User: Which surface of this HMA domain-containing protein from Bacteroidota does the nanobody cover? Both chains are numbered sequentially from their first residue.
Target: MSHHVYKEEYVLVFRTNVKNKRHVKSISPLLDGHTSIIKWNIDLGDIDNVLRIEATQPECAPVIALLQQAGYACEELTD
Starting nanobody: QVQLQESGGGLVQAGGSLRLSCAASGNIKLLYRIGWYRQAPGKEREFVAAIRRSGRTQYADSVKGRFTISRDNAKNTVYLQMNSLKPEDTAVYYCASGGLEYWGQGTQVTVSS

Co-folded model of the target and the binder:
């Protein structure tokens, strides 16, 4: 087990259509099970339902694919 | 990764005004949205207002028309202008990052009747 994960931490942010706690529950197993995701949350108070991820890798595409697999829209927040 | 520091709280009579400041620093991606929240004694913390880096704003219904959130990019500071204050606005006011991961220590606002 590598311990370098704390030294290669990246923050990724996405707009989504994950709109309530029930939707959050549906995506939790996918995000919690991903080895590159250290922690995450959904800002349900934000108009874009922003997903924040702290990850060991900088790429956004795997996260986008995970949410799309669950049936949710997801794109990198560029504002 | 983010530091937030509130200032500007105090005692004011009903009908008066105060301007709160939130000085922010740290990872810019975590600062995509900065919001104000408040907690009165015996109550749950509640949303007040928020502003995106783009300038887009959001307000709780209870403060709409009385409070204005703004930002100063040169100072990396977010402001909450509170007008027409009521005793029910009495609370500790906190600024927080968009995901509610990082919070300031809070500033007391007391509105006397």
């Amino acid at each position: 087990m590598s311990h370098h994960v704390y030294k290669e931490e990246y923050v990724l942010v996405f707009r989504t259509n994950v709109k309530n706690k029930r939707h959050v529950k549906s995506i939790s197993p996918l995000l919690d099970g991903h080895t590159s995701i250290i922690k995450w949350n959904i800002d349900l108070g934000d108009i874009d339902n922003v997903l924040r991820i702290e990850a060991t890798q900088p790429e956004c595409a795997p996260v986008i694919a995970l949410l799309q697999q669950a049936g949710y829209a997801c794109e990198e927040l560029t504002d | 990764q983010v530091q937030l520091q509130e200032s500007g709280g105090g005692l004011v009579q009903a009908g008066g005004s105060l301007r709160l400041s939130c000085a922010a620093s740290g990872n810019i991606k975590l600062l995509y949205r900065i919001g104000w929240y408040r907690q009165a004694p015996g109550k749950e913390r509640e949303f007040v207002a928020a502003i995106r880096r783009s300038g887009r704003t959001q307000y709780a219904d209870s403060v709409k028309g009385r409070f204005t959130i703004s930002r100063d990019n040169a100072k990396n500071t977010v402001y909450l202008q509170m007008n027409s204050l009521k005793p029910e606005d009495t609370a500790v006011y906190y600024c927080a990052s968009g995901g509610l991961e990082y919070w300031g220590q809070g500033t007391q606002v007391t509105v006397s009747s």

Reply: It covers a patch of strands and loops with a strongly acidic edge. Target D43, D46, D48 and D79 supply negative charge, V11, V13, V50, I47 and L77 supply greasy surface, and R52 and K39 add positive spots. In the starting model, binder R33 and R52 form salt bridges with the acidic group, Y32 reaches D43, V50 and L77, L30 lies against V11 and R52, and E101 pairs with target R52. All structures and outcomes here, whether gains, losses or ties, are computational predictions, not measurements. Whether any of these designs really binds is unknown.

User: In a hypothetical where the parent acquires Q58S, shortening a polar side chain in CDR2, which direction would binding move?

Reply: Downward, most likely, by a plain margin. In the parent, Q58 only grazes target G45, and the model places S58 with no reliable contact. Perhaps serine is too short to keep even that touch. The parent stays unchanged.

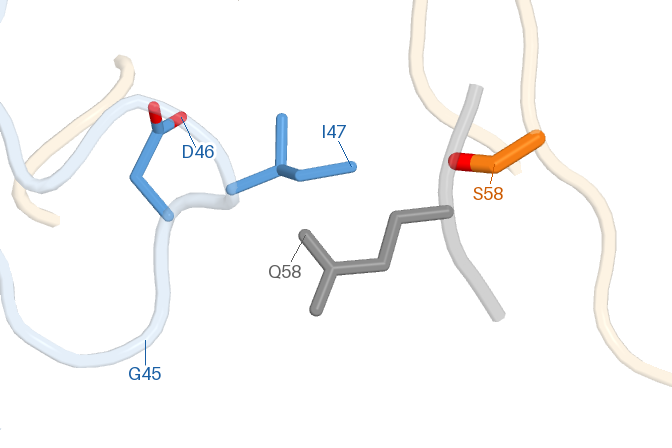
Close-up of Q58S, with the old side chain in gray, the new one in orange and target residues G45, D46 and I47 in blue. In every panel, a dashed line is a polar contact in that particular model; only those that persist from model to model count as bonds in the text.

User: Does the S54L mutant, with a larger, greasy CDR2 side chain, lose affinity for the target?

Reply: No, predicted affinity is about the same. L54 still touches target D79, as S54 does, while K29 and L30 both let go of target V11. A greasy side chain probably gains little beside an acidic residue. With no clear benefit, S54L is not carried forward.

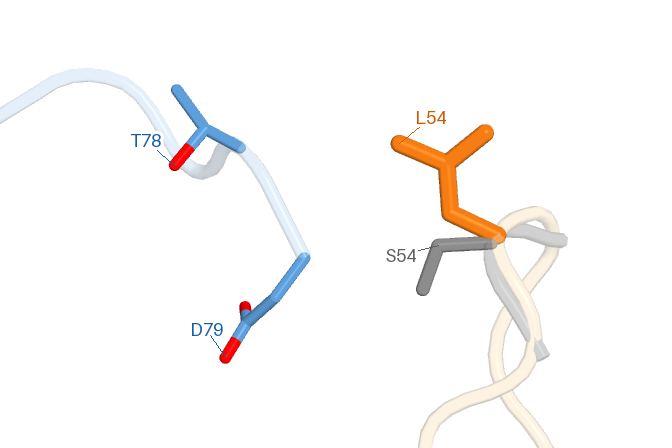
Close-up of S54L near target T78 and D79, with the old binder laid onto the new pose.

User: Could R33Y + Q58S, the first in CDR1 and the second in CDR2, cost the binder some of its grip on the target?

Reply: Yes, the grip is predicted to loosen greatly. R33 makes salt bridges with target D43 and D46, and its side chain hydrogen-bonds to the backbone of G45. Neither new residue is confidently placed. Q58S alone costs less, so R33Y probably adds to the damage: tyrosine has no positive charge to offer the two aspartates. The parent stays.

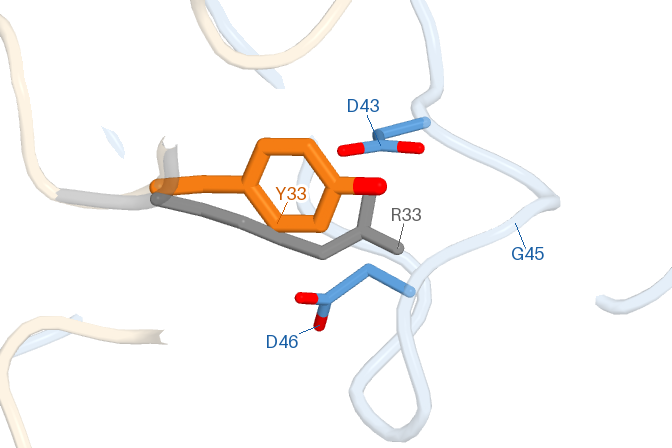
Close-up of R33Y near target D43, G45 and D46, with the mutant laid onto the parent's pose.

User: Suppose the parent acquires R33T + R53Y, replacing one arginine in CDR1 and one in CDR2. Which way would binding move?

Reply: Sharply downward, most likely. R33 again loses its bonds to target D43, D46 and G45, whereas R53 only brushes D79 to begin with. The model finds no dependable contact for T33 or Y53. Losing positive charge beside the acidic patch is a likely reason, though the pair doesn't separate the two mutations. Neither is kept.

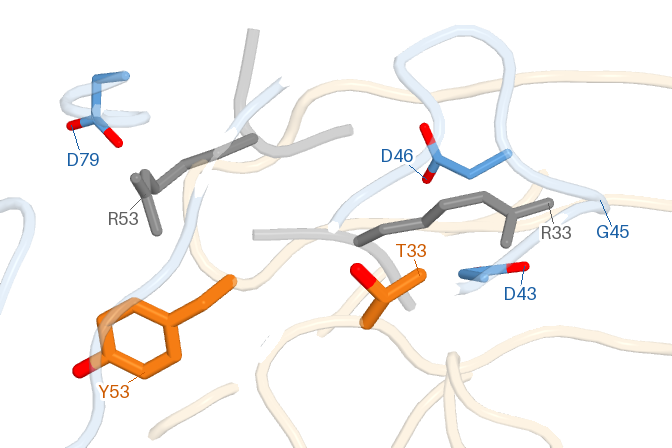
Close-up of R33T + R53Y near target D43, G45, D46 and D79.

User: Does the S54A + R56Y mutant, with two changes in CDR2, lose affinity for the target?

Reply: No, it gains affinity, by a large predicted margin. A54 keeps the contact with target D79, and Y56 rests on I47 just as R56 does. Y32 also gains contact with D43. An aromatic ring probably suits greasy I47 better than a charged side chain, but the two mutations arrive together, so the credit is unresolved. Both enter the new parent.

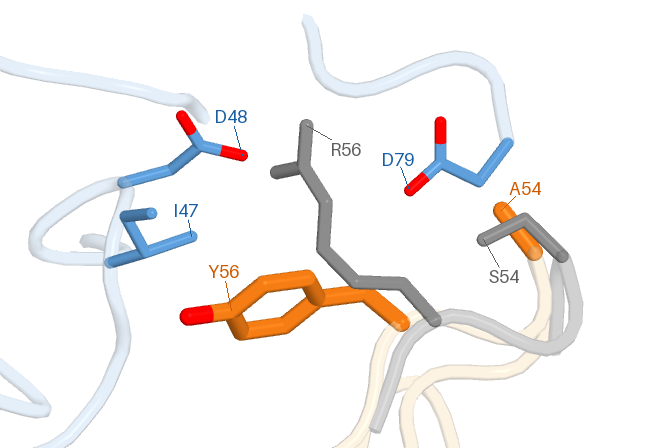
Close-up of S54A + R56Y near target I47, D48 and D79.

User: Could Y56R + E101T, which restores the CDR2 arginine and removes an acid from CDR3, cost the binder some of its grip?

Reply: Yes, a great deal of it, by prediction. Y56 loses its place on target I47, and E101 loses salt bridges with K39 and R52; neither replacement settles reliably. Threonine carries no charge to pair with those basic residues, which may contribute, but the shares can't be divided. The parent keeps Y56 and E101.

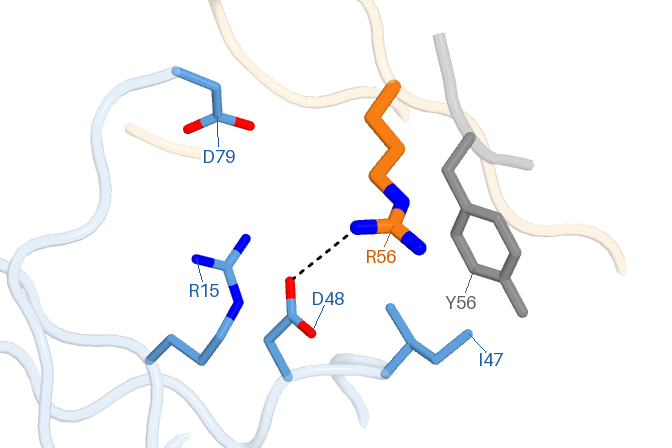
Close-up of Y56R near target R15, I47, D48 and D79.

User: If the parent takes on Y56F in CDR2 and G98D in CDR3, which direction would binding move?

Reply: Far downward, most likely. Y56 sits on target I47 and G98 lightly touches D43, yet neither F56 nor D98 has a trustworthy contact. D98 would bring negative charge towards an aspartate, a plausible source of repulsion. Whether losing tyrosine's hydroxyl also matters can't be told from this pair. The parent is unchanged.

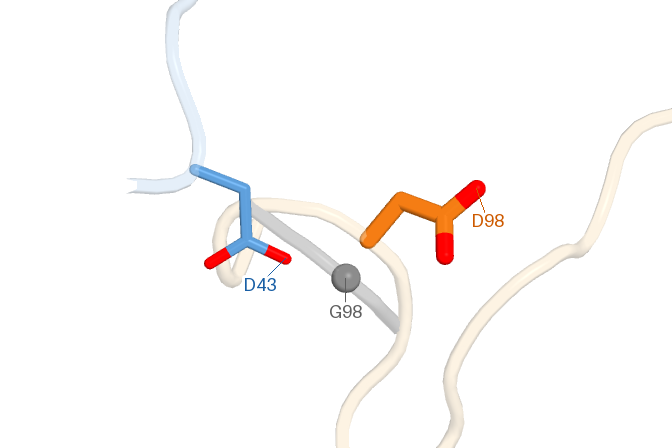
Close-up of G98D near target D43, with the mutant laid onto the parent's pose.

User: Does the L30I + G99T mutant, altered in CDR1 and CDR3, lose affinity for the target?

Reply: Yes, much of the affinity is lost in the prediction. I30 keeps target V11 but drops R52. T99 looks busier than G99, with contacts to N41 and D43 and a hydrogen bond to R52, yet R33 loses its bond to the G45 backbone. Added bulk at 99 may disturb the neighbouring fit. Both mutations are dropped.

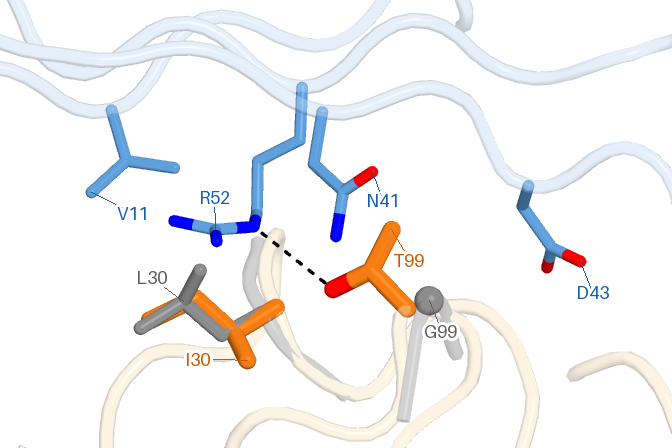
Close-up of L30I + G99T near target V11, N41, D43 and R52.

User: Could K29Y, exchanging a CDR1 lysine for an aromatic residue, cost the binder some of its grip?

Reply: Yes, the grip is expected to loosen, by a plain margin. K29 touches target V11 and forms a salt bridge with E76. Y29 keeps V11 and adds V13, but cannot make that charged pairing. The lost charge is a possible reason, not a proven one. K29 remains in the parent.

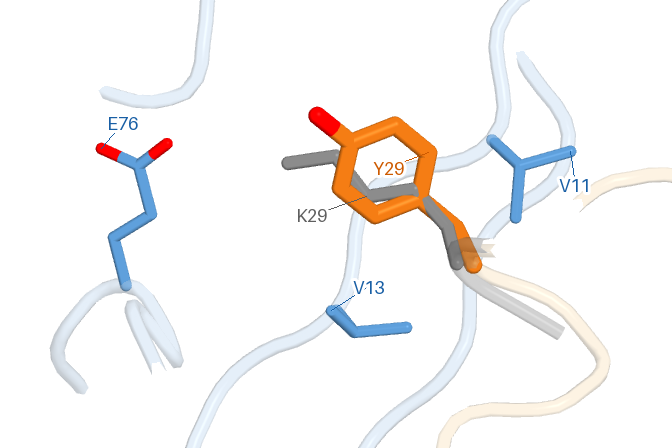
Close-up of K29Y near target V11, V13 and E76.

User: What direction would binding take if the parent acquired Y32T in CDR1 and G99F in CDR3?

Reply: Strongly downward, most likely. Y32 hydrogen-bonds to target D43 and covers V50 and L77, while the backbone of G99 also bonds to D43. Neither T32 nor F99 is placed with confidence. Threonine is probably too small to replace the tyrosine's broad contact, though F99 may share the blame. The parent stands.

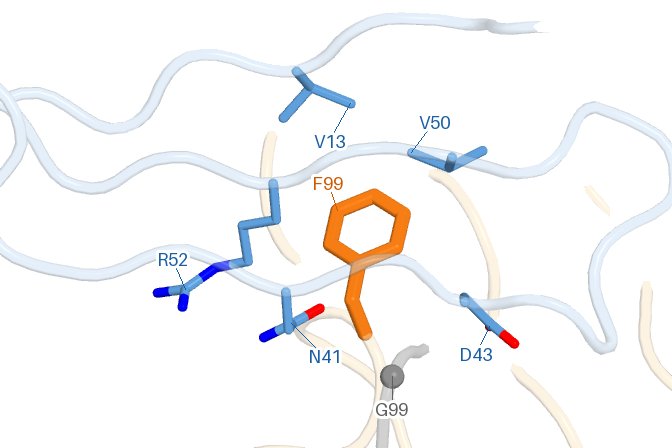
Close-up of G99F near target V13, N41, D43, V50 and R52.

User: Does the Y56N + G99F mutant, pairing a CDR2 change with the same bulky CDR3 residue, lose affinity?

Reply: Yes, a large loss is predicted. N56 has no steady contact in place of Y56's hold on target I47. F99 touches V13, N41, D43, V50, L51 and R52, but the backbone bond to D43 disappears, as does K29's salt bridge with E76. Small, polar asparagine is probably a poor match for I47. Many new contacts at 99 don't rescue the pair, and neither mutation is kept.

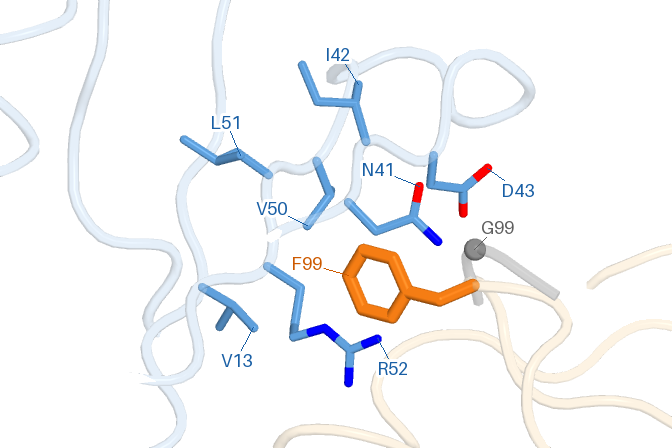
Close-up of G99F near target V13, N41, I42, D43, V50, L51 and R52.

User: Could L30M, a swap between two greasy CDR1 side chains, cost the binder some of its grip?

Reply: No, the grip is predicted to tighten, by a plain margin. M30 keeps L30's contacts with target V11 and R52 and adds E54. Methionine's longer, more flexible chain may explain the extra reach. K29's salt bridge with E76 vanishes here, so that bond is evidently not essential to a better prediction. L30M joins the parent.

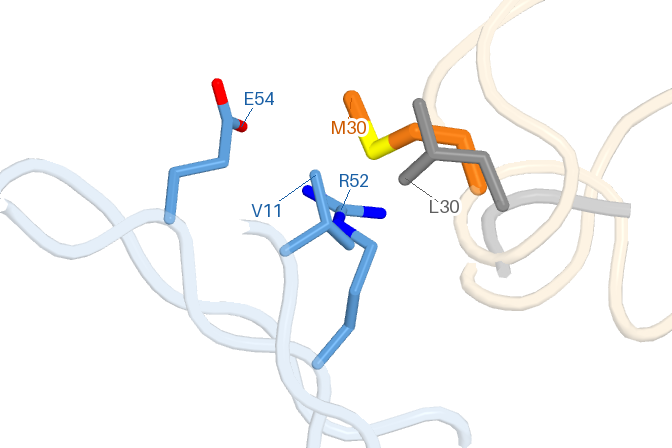
Close-up of L30M near target V11, R52 and E54.

User: With M30 in place, suppose the parent acquires Y32P in CDR1 and Y102H in CDR3. Which way does binding go?

Reply: Steeply downward, most likely. Y32 gives up its hydrogen bond to target D43 and its contacts with V50 and L77; Y102 only skims K39 beforehand. Neither replacement has a dependable position. Proline lacks the aromatic ring and hydroxyl that Y32 brings, a likely handicap, although Y102H is not tested separately. The parent holds.

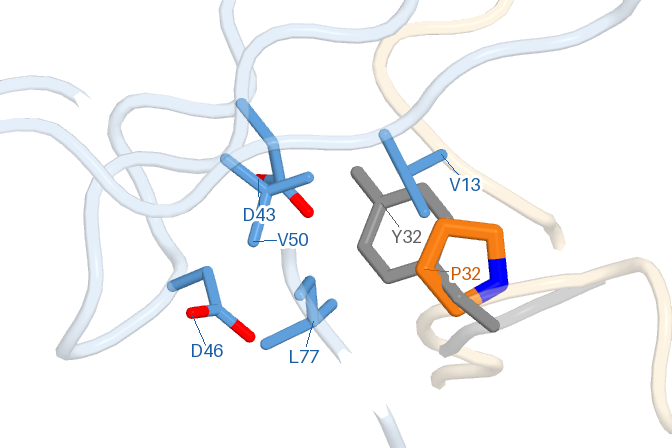
Close-up of Y32P near target V13, D43, D46, V50 and L77, with the mutant laid onto the parent's pose.

User: Does the M30Y mutant, which puts an aromatic residue at that CDR1 position, lose affinity?

Reply: Yes, some affinity is lost, according to the model. This is puzzling, because Y30 still touches target V11, R52 and E54 and even adds a hydrogen bond to E54. E101 loses its salt bridge with K39, but the contacts don't clearly account for the decline. M30 stays.

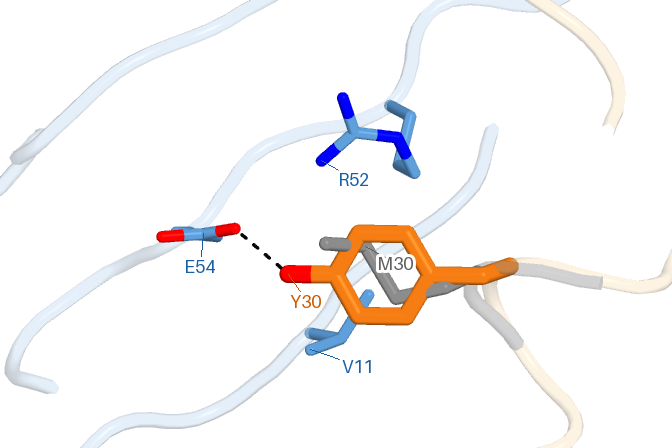
Close-up of M30Y near target V11, R52 and E54.

User: Could R33H in CDR1 plus E101K in CDR3 cost the binder some of its grip?

Reply: Yes, the computed loss is large. R33's bonds to target D43, D46 and G45 go, along with E101's salt bridges to K39 and R52. Neither H33 nor K101 is reliably placed. Lysine at 101 puts positive charge where the target is already positive, so repulsion is likely, but the pair hides each mutation's share. Both are rejected.

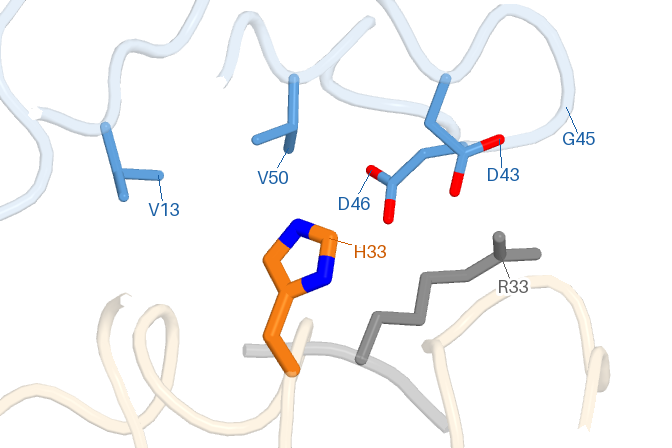
Close-up of R33H near target V13, D43, G45, D46 and V50.

User: In a hypothetical where the parent acquires only R52I, trading a CDR2 arginine for a greasy residue, which direction would binding move?

Reply: Far downward, most likely. Binder R52 forms salt bridges with target D46, D48 and D79 and also touches L77; I52 has no dependable contact at all. Isoleucine cannot answer three acids with charge, which probably explains much of the loss. Here a single mutation carries the whole effect. R52 stays.

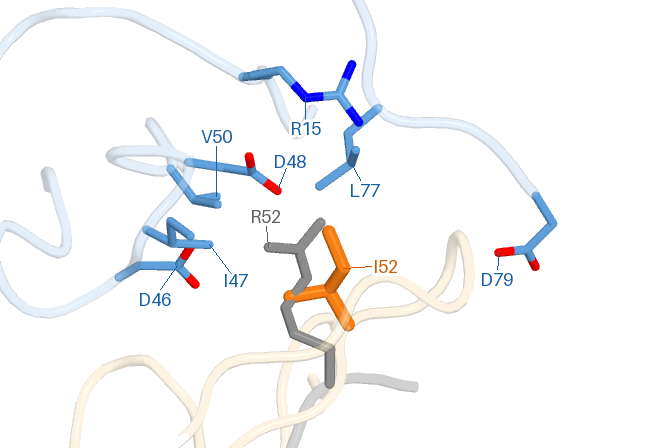
Close-up of R52I near target R15, D46, I47, D48, V50, L77 and D79.

User: Does the A54S + E101D mutant, which restores the CDR2 serine and shortens the CDR3 acid, lose affinity?

Reply: No, it gains affinity, by a plain predicted margin. S54 touches target D79 more lightly than A54. D101 gives up the salt bridge with K39, keeps the one with R52 and adds a hydrogen bond to N41. The shorter acid may fit this spot better, but the pair doesn't prove which mutation helps. Both enter the parent.

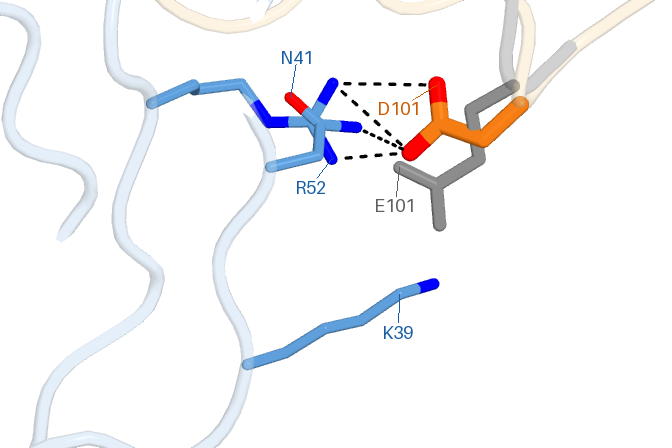
Close-up of E101D near target K39, N41 and R52.

User: Could K29I in CDR1 plus G99S in CDR3 cost the binder some of its grip?

Reply: Yes, the grip is predicted to loosen severely. K29 touches target V11 and V13, and the G99 backbone bonds to D43; the model supports no firm contact for I29 or S99. Isoleucine lacks lysine's positive charge, a possible drawback on an acidic surface, but the mutations aren't separated. The parent is retained.

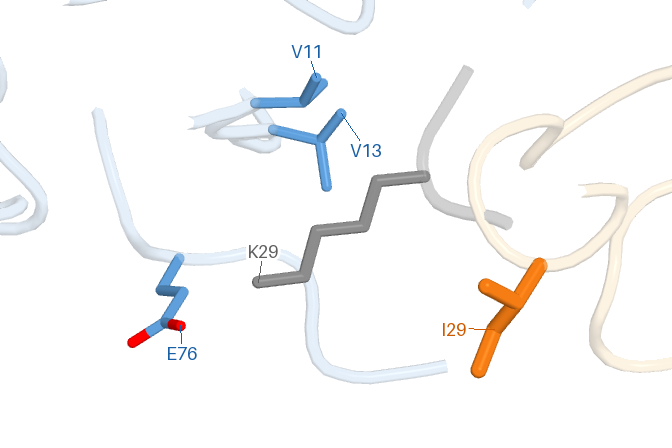
Close-up of K29I near target V11, V13 and E76, with the mutant laid onto the parent's pose.

User: And if the parent acquires M30R in CDR1 and R53I in CDR2, where does binding go?

Reply: Well downward, most likely. R30 gains salt bridges with target E9 and E54 but sits close to R52, another positive charge. Meanwhile binder R52 loses its contacts with L77 and some of its contact with D46, Y56 leaves I47, and I53 finds no steady partner. Repulsion from target R52 may offset the new bridges, though R53I could contribute. Neither is adopted.

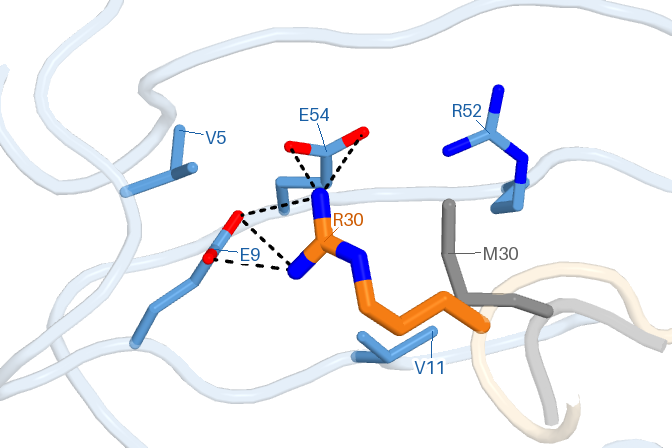
Close-up of M30R near target V5, E9, V11, R52 and E54.

User: Which design is best overall, then?

Reply: The parent formed by A54S + E101D. It differs from the start by L30M, R56Y and E101D, since position 54 is serine again, and its predicted improvement over the start is large.
Final nanobody: QVQLQESGGGLVQAGGSLRLSCAASGNIKMLYRIGWYRQAPGKEREFVAAIRRSGYTQYADSVKGRFTISRDNAKNTVYLQMNSLKPEDTAVYYCASGGLDYWGQGTQVTVSS

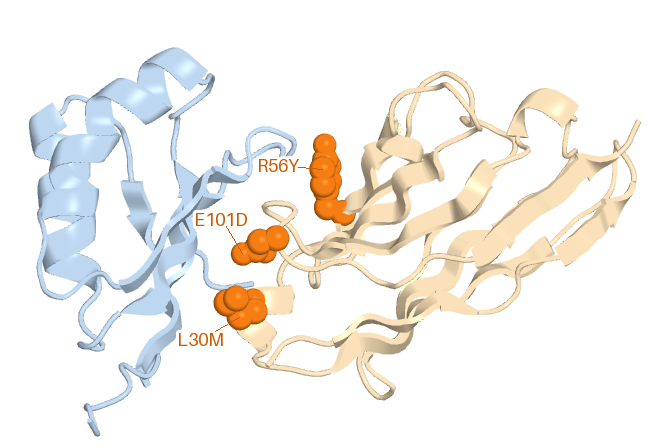
The whole final complex, with the target pale blue, the binder pale orange and the side chains that differ from the start shown as orange spheres.

User: So what does this target want from a binder?

Reply: Above all, the predictions favor positive charge facing its acidic patch. R52 has the clearest support, because R52I alone is so costly. R33 looks equally important, but its three replacements all come with partners.

Around that charge, they favor tyrosine at 32, against D43, V50 and L77, and at 56, against I47; the evidence at both comes from paired mutations. At 30, a flexible, greasy methionine does better than leucine or tyrosine in single swaps, while isoleucine and arginine appear only in losing pairs. Lysine is the safer choice at 29, and glutamine at 58.

In CDR3, a short acid at 101 suits target R52, with some doubt because E101D arrives with A54S. Glycine is the prudent choice at 98 and 99: every larger residue tried there belongs to a losing pair, even when it adds contacts. Position 54 tolerates serine, alanine or leucine, and 53 remains unresolved.

What to avoid is removing arginines from the acidic patch, judging a mutation by its number of contacts alone and, more tentatively since the evidence comes from pairs, placing positive charge near target R52 or K39.